# Shaping a nanobody against a kinesin light chain

The only tryptophan in the target, a kinesin light chain sequence from Adineta, lay in an aromatic C-terminal tail. This tail and a neighbouring helical surface formed the site for a 118-residue nanobody. All structures and outcomes below were model-based predictions, and none was tested experimentally.

Target: MGDYSRALSSYEQALHIQQASLPSNHPDVASSYNNIGSVYRNMGDYSRALSSHEQALHIQQASLPSNHPDVASSYNNIGNVYSDMGDYPNACLFYECALEIGQQVLPSTHSHLQLYKRKVEETQTYYHYTWFS

Starting nanobody: QVQLVESGGGLVQPGGSLRLSCAASGFDFMFYALNWYRQVPGQGLEWVTSISLAGRTKYADSVKGRFTVSRDNPKSTVSLQMNSLKPEDTGVYYCMARRVTRPGERHWGQGTQVTVSS

Predicted starting complex, target first:
Amino acid sequence: MGDYSRALSSYEQALHIQQASLPSNHPDVASSYNNIGSVYRNMGDYSRALSSHEQALHIQQASLPSNHPDVASSYNNIGNVYSDMGDYPNACLFYECALEIGQQVLPSTHSHLQLYKRKVEETQTYYHYTWFS
Amino acid sequence: QVQLVESGGGLVQPGGSLRLSCAASGFDFMFYALNWYRQVPGQGLEWVTSISLAGRTKYADSVKGRFTVSRDNPKSTVSLQMNSLKPEDTGVYYCMARRVTRPGERHWGQGTQVTVSS
């Protein structure tokens, strides 16, 4: 718990400095939100983890192509939080989003693409047509 | 307040094209799957197409190859390009946004009329 609190304080301080000196849509601001989200996830604060990673995606929407590898990474981060929560249908949904991007922009042998494929395979029995119905 | 507003419907000759647009407000659009449905006269509501959060698309067999769905998250819009229109495409077209996280929220538009007639 102390190591997470120290990491969190460090990332939050970096974010405050970035917000004072960088445009609100700067990629480093998105990276800081993803780091903060990962710390909250490790602490078991899934609500704040999700909020942080979702904020990273909002920033990335404003600053990066929709098929950028960092967007896929943010989707994967959200999938991981839902997986830790035991919400496997939502985990699969977000892993599928990461995989869709990864298939467009990463070589077939890329470790992140292979990771996204494995995550989808592990969770896809929970995936159903929620976005169709 | 949550709102979906369709536009772009109208009267068109068979073989013609229309582009429908759906403007969304009052909710976090990028985290919703977007859908087009149509109400054909004398029939129930028919699913036409869907587009996922990351842009993956699916189409009903009856429109595959003729219709293209797209989304613009910064503008909070979903669009439907309809080419090679047929009389059986006549109906009221609705957009629907479905939140797939946090119990299945659905938001419906008011619809836009498409009439394909010679």

Numbering ran sequentially along each chain, not by an antibody scheme. Each mutant was compared with the parent sequence, meaning the best design up to that point. Edited residues always belonged to the nanobody, and their contact partners to the target.

## 1. S52G+T101H

Ser52 in CDR2 lay against the target's Trp131, and Thr101 in CDR3 against Tyr82, Asn90 and Phe94. The S52G+T101H mutant was predicted to bind more avidly and became the parent sequence. Gly52 only grazed Trp131, while His101 met Pro89 and Tyr127 and hydrogen-bonded to the Tyr129 backbone. A ring that could both pack and bond may have helped, though neither edit was isolated.

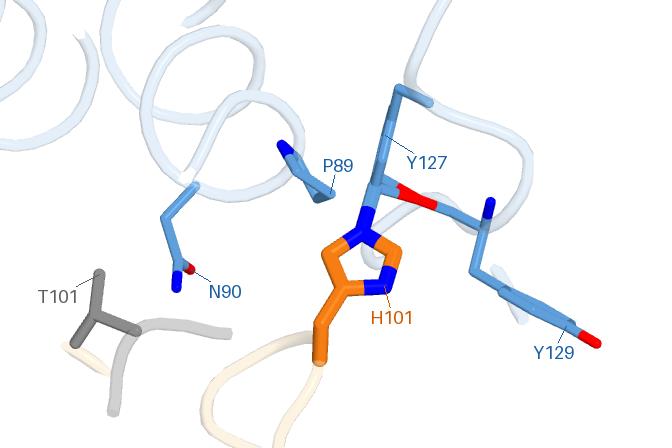
T101H near the target's Pro89, Asn90, Tyr127 and Tyr129, with the old binder laid onto the new pose (old side chain gray, new orange, target blue). Each close-up shows one of several predicted models, with close polar atoms joined by dashes; the description keeps to bonds found in a majority of the models.

## 2. D28L+R56A

Asp28 in CDR1 hydrogen-bonded to the target's His58, and Arg56 in CDR2 rested on Glu100 and Phe132. Basically, D28L+R56A pushed predicted binding steeply downward. No reliable pose emerged. Losing a hydrogen-bonding group and a long side chain together may have loosened both loops.

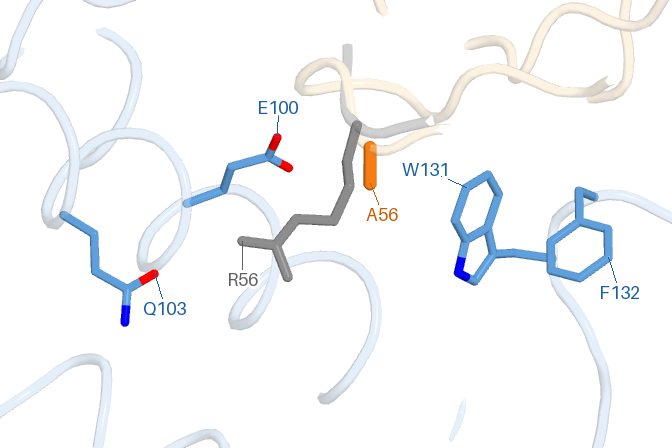
R56A beside the target's Glu100, Gln103, Trp131 and Phe132.

## 3. S50F+G55K+R99N

In CDR2, Ser50 touched the target's Phe132 and bonded to its backbone, while Gly55 brushed Glu100. Arg99 in CDR3 formed a salt bridge with Glu54. The bottom line was poorer predicted binding. Phe50 packed against Trp131 and Phe132, Lys55 skimmed Ser66, and Asn99 hardly reached Trp131. The added packing apparently did not repay the lost polar contacts.

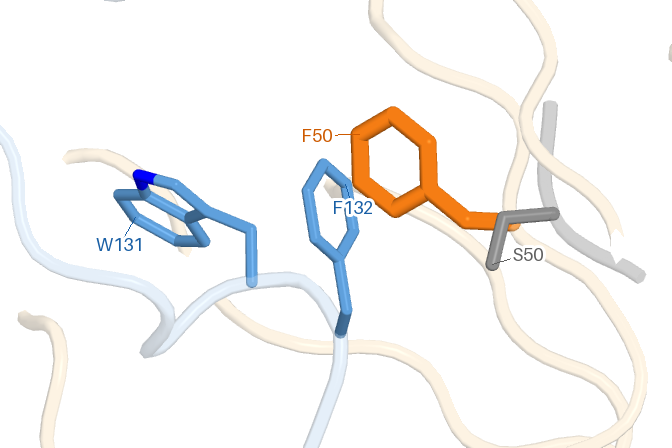
S50F beside the target's Trp131 and Phe132.

## 4. M30I+V100T

Met30 in CDR1 covered the target's Leu57, His58 and Gln61, and Val100 in CDR3 touched Leu93. M30I+V100T was modelled as about as effective a binder as the parent sequence, and was not kept. Ile30 retained Leu57 and His58, while Thr100 retained Leu93 and added Trp131. Similar side-chain sizes probably preserved the fit.

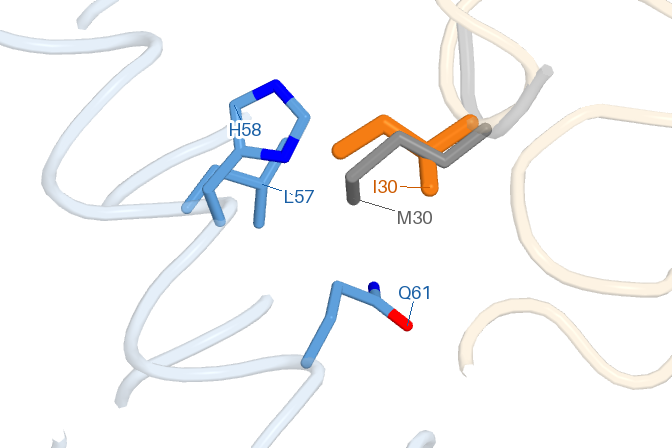
M30I beside the target's Leu57, His58 and Gln61.

## 5. R98K+R99K

In CDR3, Arg98 hydrogen-bonded to the backbone of the target's Ser133, and Arg99 paired with Glu54. Predicted affinity was essentially unaltered, and the parent sequence stayed. Lys98 kept its bond, but Lys99 left Glu54 and only brushed Tyr129. The salt bridge from position 99 therefore seemed dispensable.

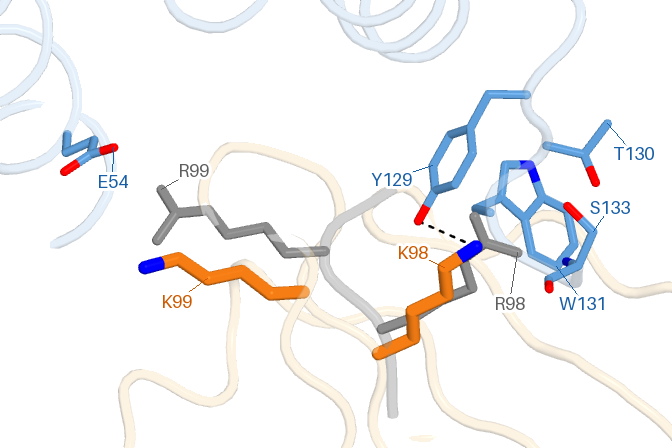
R98K+R99K with the target's Glu54, Tyr129, Thr130, Trp131 and Ser133.

## 6. A54M+H101F

Ala54 in CDR2 sat against the target's Cys97 and Glu100. His101 touched Pro89 and Tyr127 and bonded to the Tyr129 backbone. This mutant was expected to bind far less avidly than the parent sequence, and could not be placed with confidence. Methionine may have crowded the helix, and phenylalanine lacked histidine's hydrogen-bonding nitrogens. Either could have been responsible.

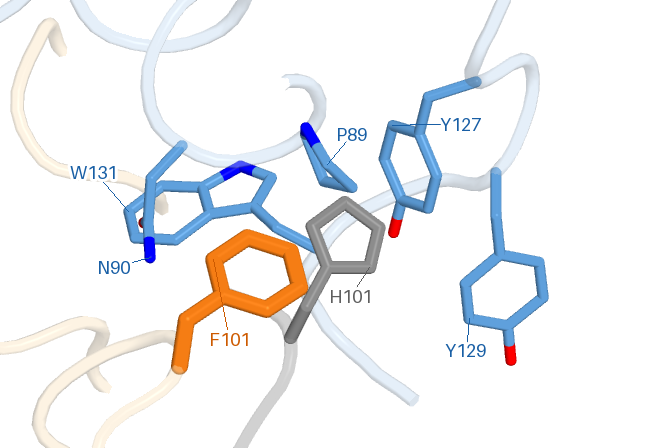
H101F with the target's Pro89, Asn90, Tyr127, Tyr129 and Trp131.

## 7. M96K+V100T+G104P

Of these CDR3 residues, only Val100 had a steady partner, the target's Leu93. The three edits pushed predicted binding upward and were all carried forward. Lys96 bonded to the Ser133 backbone, and Thr100 to Asn90 through both side chain and backbone. The nanobody's Arg102 also gained contacts with Leu50 and Ser51. Pro104 had no steady partner but may have stiffened the loop. Since V100T had already appeared in a neutral mutant, the gain probably depended on the accompanying edits.

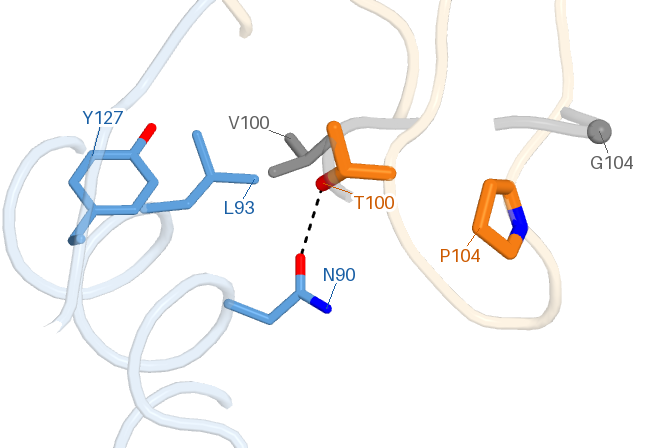
V100T+G104P with the target's Asn90, Leu93 and Tyr127.

## 8. F31L+R56Q+R102K

Phe31 in CDR1 spanned the target's Glu54, Leu57, His58 and Phe94, and Arg56 touched Trp131. Arg102 in CDR3 packed against Leu50, bonded to Ser51 and formed a salt bridge with Glu54. The prediction came down to much poorer binding. Leu31 kept only Glu54, Gln56 touched Glu100 and Trp131, and Lys102 lost steady contact. The aromatic ring's breadth and arginine's multiple hydrogen-bond donors were both plausibly missed.

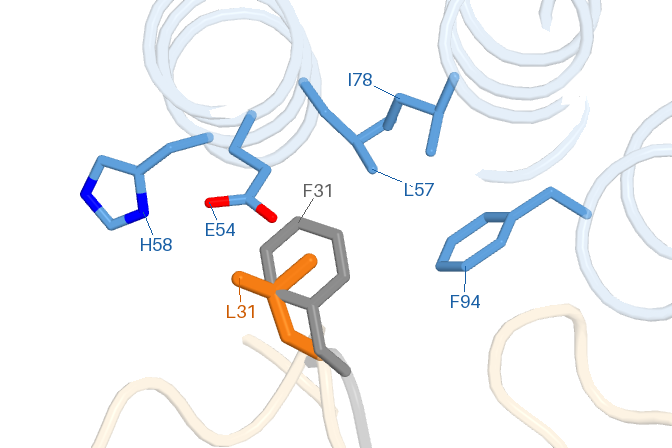
F31L with the target's Glu54, Leu57, His58, Ile78 and Phe94.

## 9. G52D+R98T

Gly52 lightly touched the target's Trp131, while Arg98 bonded to the backbones of Thr130 and Ser133. G52D+R98T was computed to be a far weaker binder. Asp52 merely brushed Phe132, and Thr98 held nothing steadily. Threonine was probably too short to reach the tail as arginine and lysine had, and aspartate may have disfavored its aromatic surroundings.

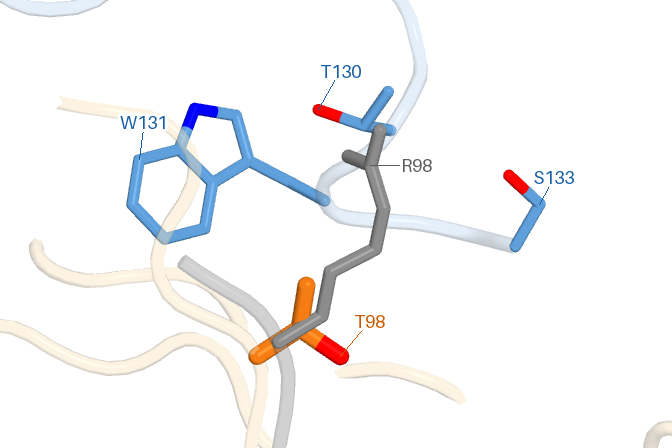
R98T with the target's Thr130, Trp131 and Ser133.

## 10. R98H+R102F

Arg98 held the target's tail at Thr130 and Ser133, and Arg102 engaged Leu50, Ser51 and Glu54. Predicted affinity was compromised. His98 grazed Thr130 and Trp131, Phe102 lay against Asp87, and the nanobody's His101 lost its packing with Tyr82 and Phe94. Rings seemed poor substitutes for long, positively charged hydrogen-bond donors.

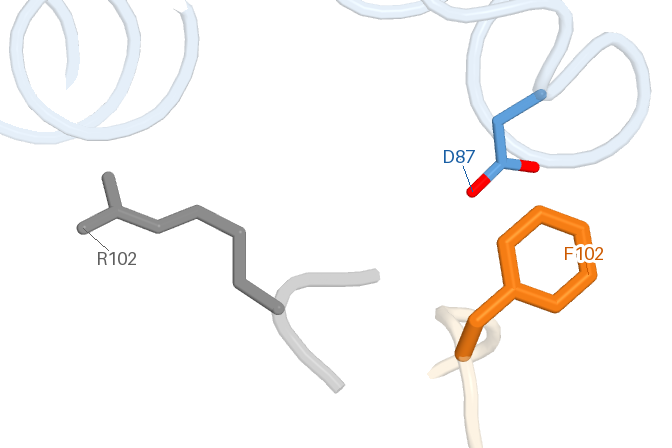
R102F near the target's Asp87, with the old binder laid onto the new pose.

## 11. T100P+R106E

In CDR3, Thr100 hydrogen-bonded to the target's Asn90, and Arg106 just reached Ser133. The mutant was predicted to bind less avidly than the parent sequence. Pro100 kept a backbone bond to Asn90 and touched Leu93, while Glu106 remained marginal. The nanobody's Arg98 lost its bond to Thr130, and Arg102 let go of Leu50 and Ser51. Proline may have reshaped the loop, though the charge reversal could also have contributed.

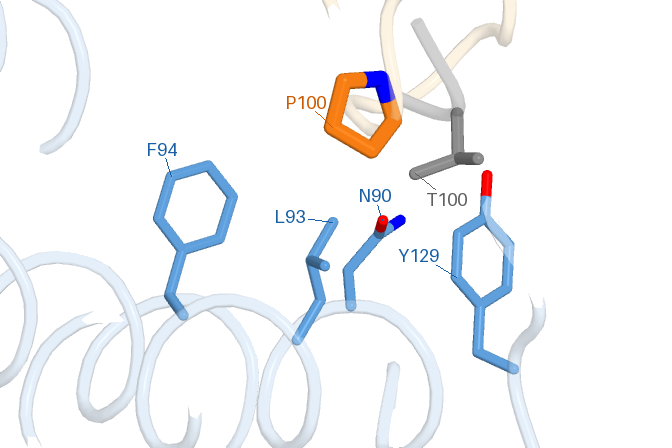
T100P with the target's Asn90, Leu93, Phe94 and Tyr129.

## 12. M30I+P103T

Met30 lay across the target's Leu57, His58 and Gln61, whereas Pro103 in CDR3 had no steady partner. M30I+P103T moved predicted binding upward and became the parent sequence. Ile30 kept the same partners, and Thr103 gained none. The nanobody's Leu53 added a backbone bond to Tyr75, and Ala54 added packing against Tyr75 and Ile101, while some other contacts faded. The edited residues' own contacts did not explain the gain, so a small shift in seating was possible.

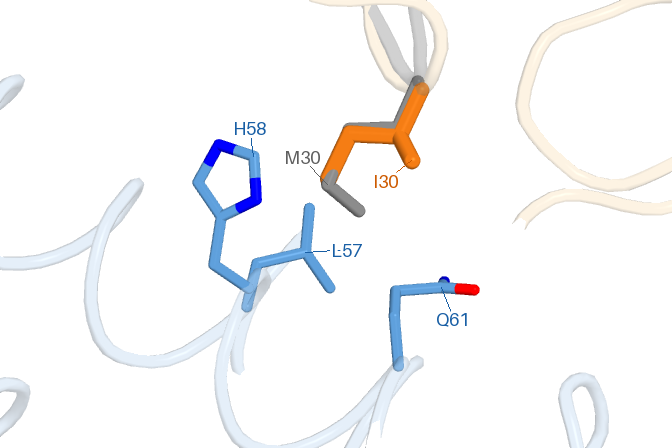
M30I with the target's Leu57, His58 and Gln61.

## 13. T100D+R102A

Thr100 bonded to the target's Asn90 and touched Tyr129. Arg102 engaged Ser51 and Glu54, and its backbone bonded to Tyr82. The bottom line was far poorer predicted binding. Asp100 scarcely touched its partners, Ala102 had none, and the nanobody's His101 slipped off Asn90 and Phe94. Arg99 took up the Glu54 salt bridge, as it had whenever Arg102 was replaced, but apparently could not restore the wider network.

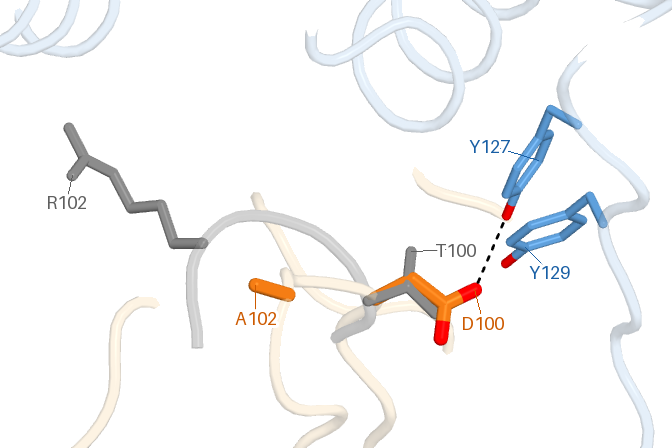
T100D+R102A with the target's Tyr127 and Tyr129, the old binder laid onto the new pose.

## 14. F31Y+G52L+R106Y

Phe31 contacted the target's Glu54, Leu57, His58 and Phe94. Gly52 skimmed Trp131, and Arg106 had no steady partner. This mutant was modelled as a much weaker binder. Tyr31 bonded to the Glu54 backbone but lost His58 and Phe94, Leu52 packed against Trp131, and Tyr106 stayed unengaged. The nanobody's His101 lost its bond to Tyr82. The extra hydroxyl at 31 or bulk at 52 may have displaced the binder.

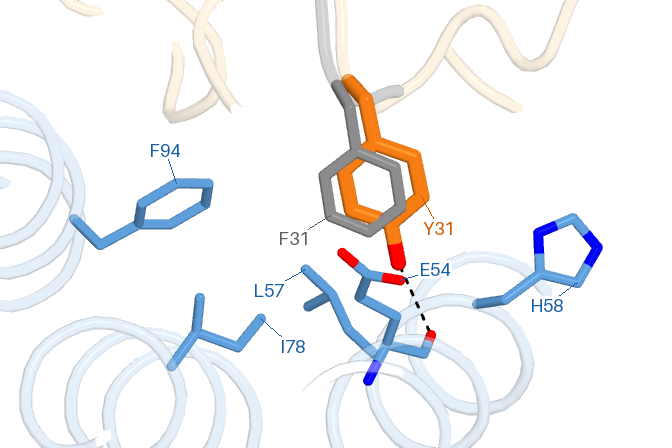
F31Y with the target's Glu54, Leu57, His58, Ile78 and Phe94.

## 15. F31R+S50L+L53W

Phe31 occupied the patch around the target's Leu57 and Phe94, and Ser50 touched Trp131 and Phe132. Leu53 in CDR2 packed against Phe94 and Cys97, with a backbone bond to Tyr75. Predicted affinity was severely compromised, and no dependable pose remained. A charge on a largely hydrophobic patch, plus two enlarged side chains, probably spoiled the fit.

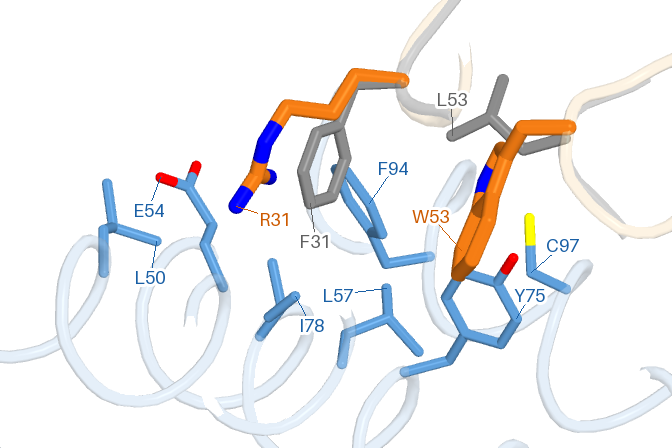
L53W+F31R with the target's Leu50, Glu54, Leu57, Tyr75, Ile78, Phe94 and Cys97, the mutant laid onto the earlier design's pose.

## What the target wanted

Mutant 12 was the best overall, carrying M30I+S52G+M96K+V100T+T101H+P103T+G104P. It had a confidently modelled interface and far better predicted binding than the start.

Final nanobody: QVQLVESGGGLVQPGGSLRLSCAASGFDFIFYALNWYRQVPGQGLEWVTSIGLAGRTKYADSVKGRFTVSRDNPKSTVSLQMNSLKPEDTGVYYCKARRTHRTPERHWGQGTQVTVSS

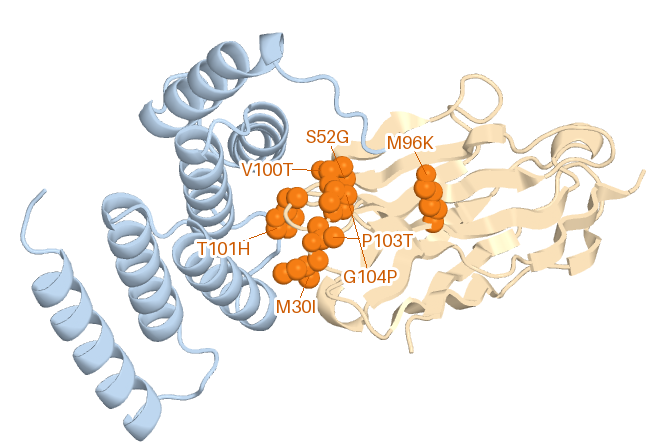
The final complex, target pale blue and binder pale orange, with side chains differing from the start as orange spheres.

Because edits always came in groups, single-position preferences remained inferences. On the target's helices, the predictions favored hydrophobic packing from the nanobody's Phe31, Ile30 and Leu53, with a small Ala54 alongside. Polar contacts framed this core: the nanobody's Asp28 met His58, Thr100 met Asn90, His101 met Tyr82, and Arg102 met Ser51 and Glu54.

At the target's tail, they favored small nanobody residues at 50 and 52 beside Trp131 and Phe132, with long, positive side chains at 96 and 98 reaching the backbone. They argued against replacing the nanobody's Phe31 or Arg102, shortening position 98, placing proline or aspartate at 100, or adding bulk to the close-fitting face of CDR2.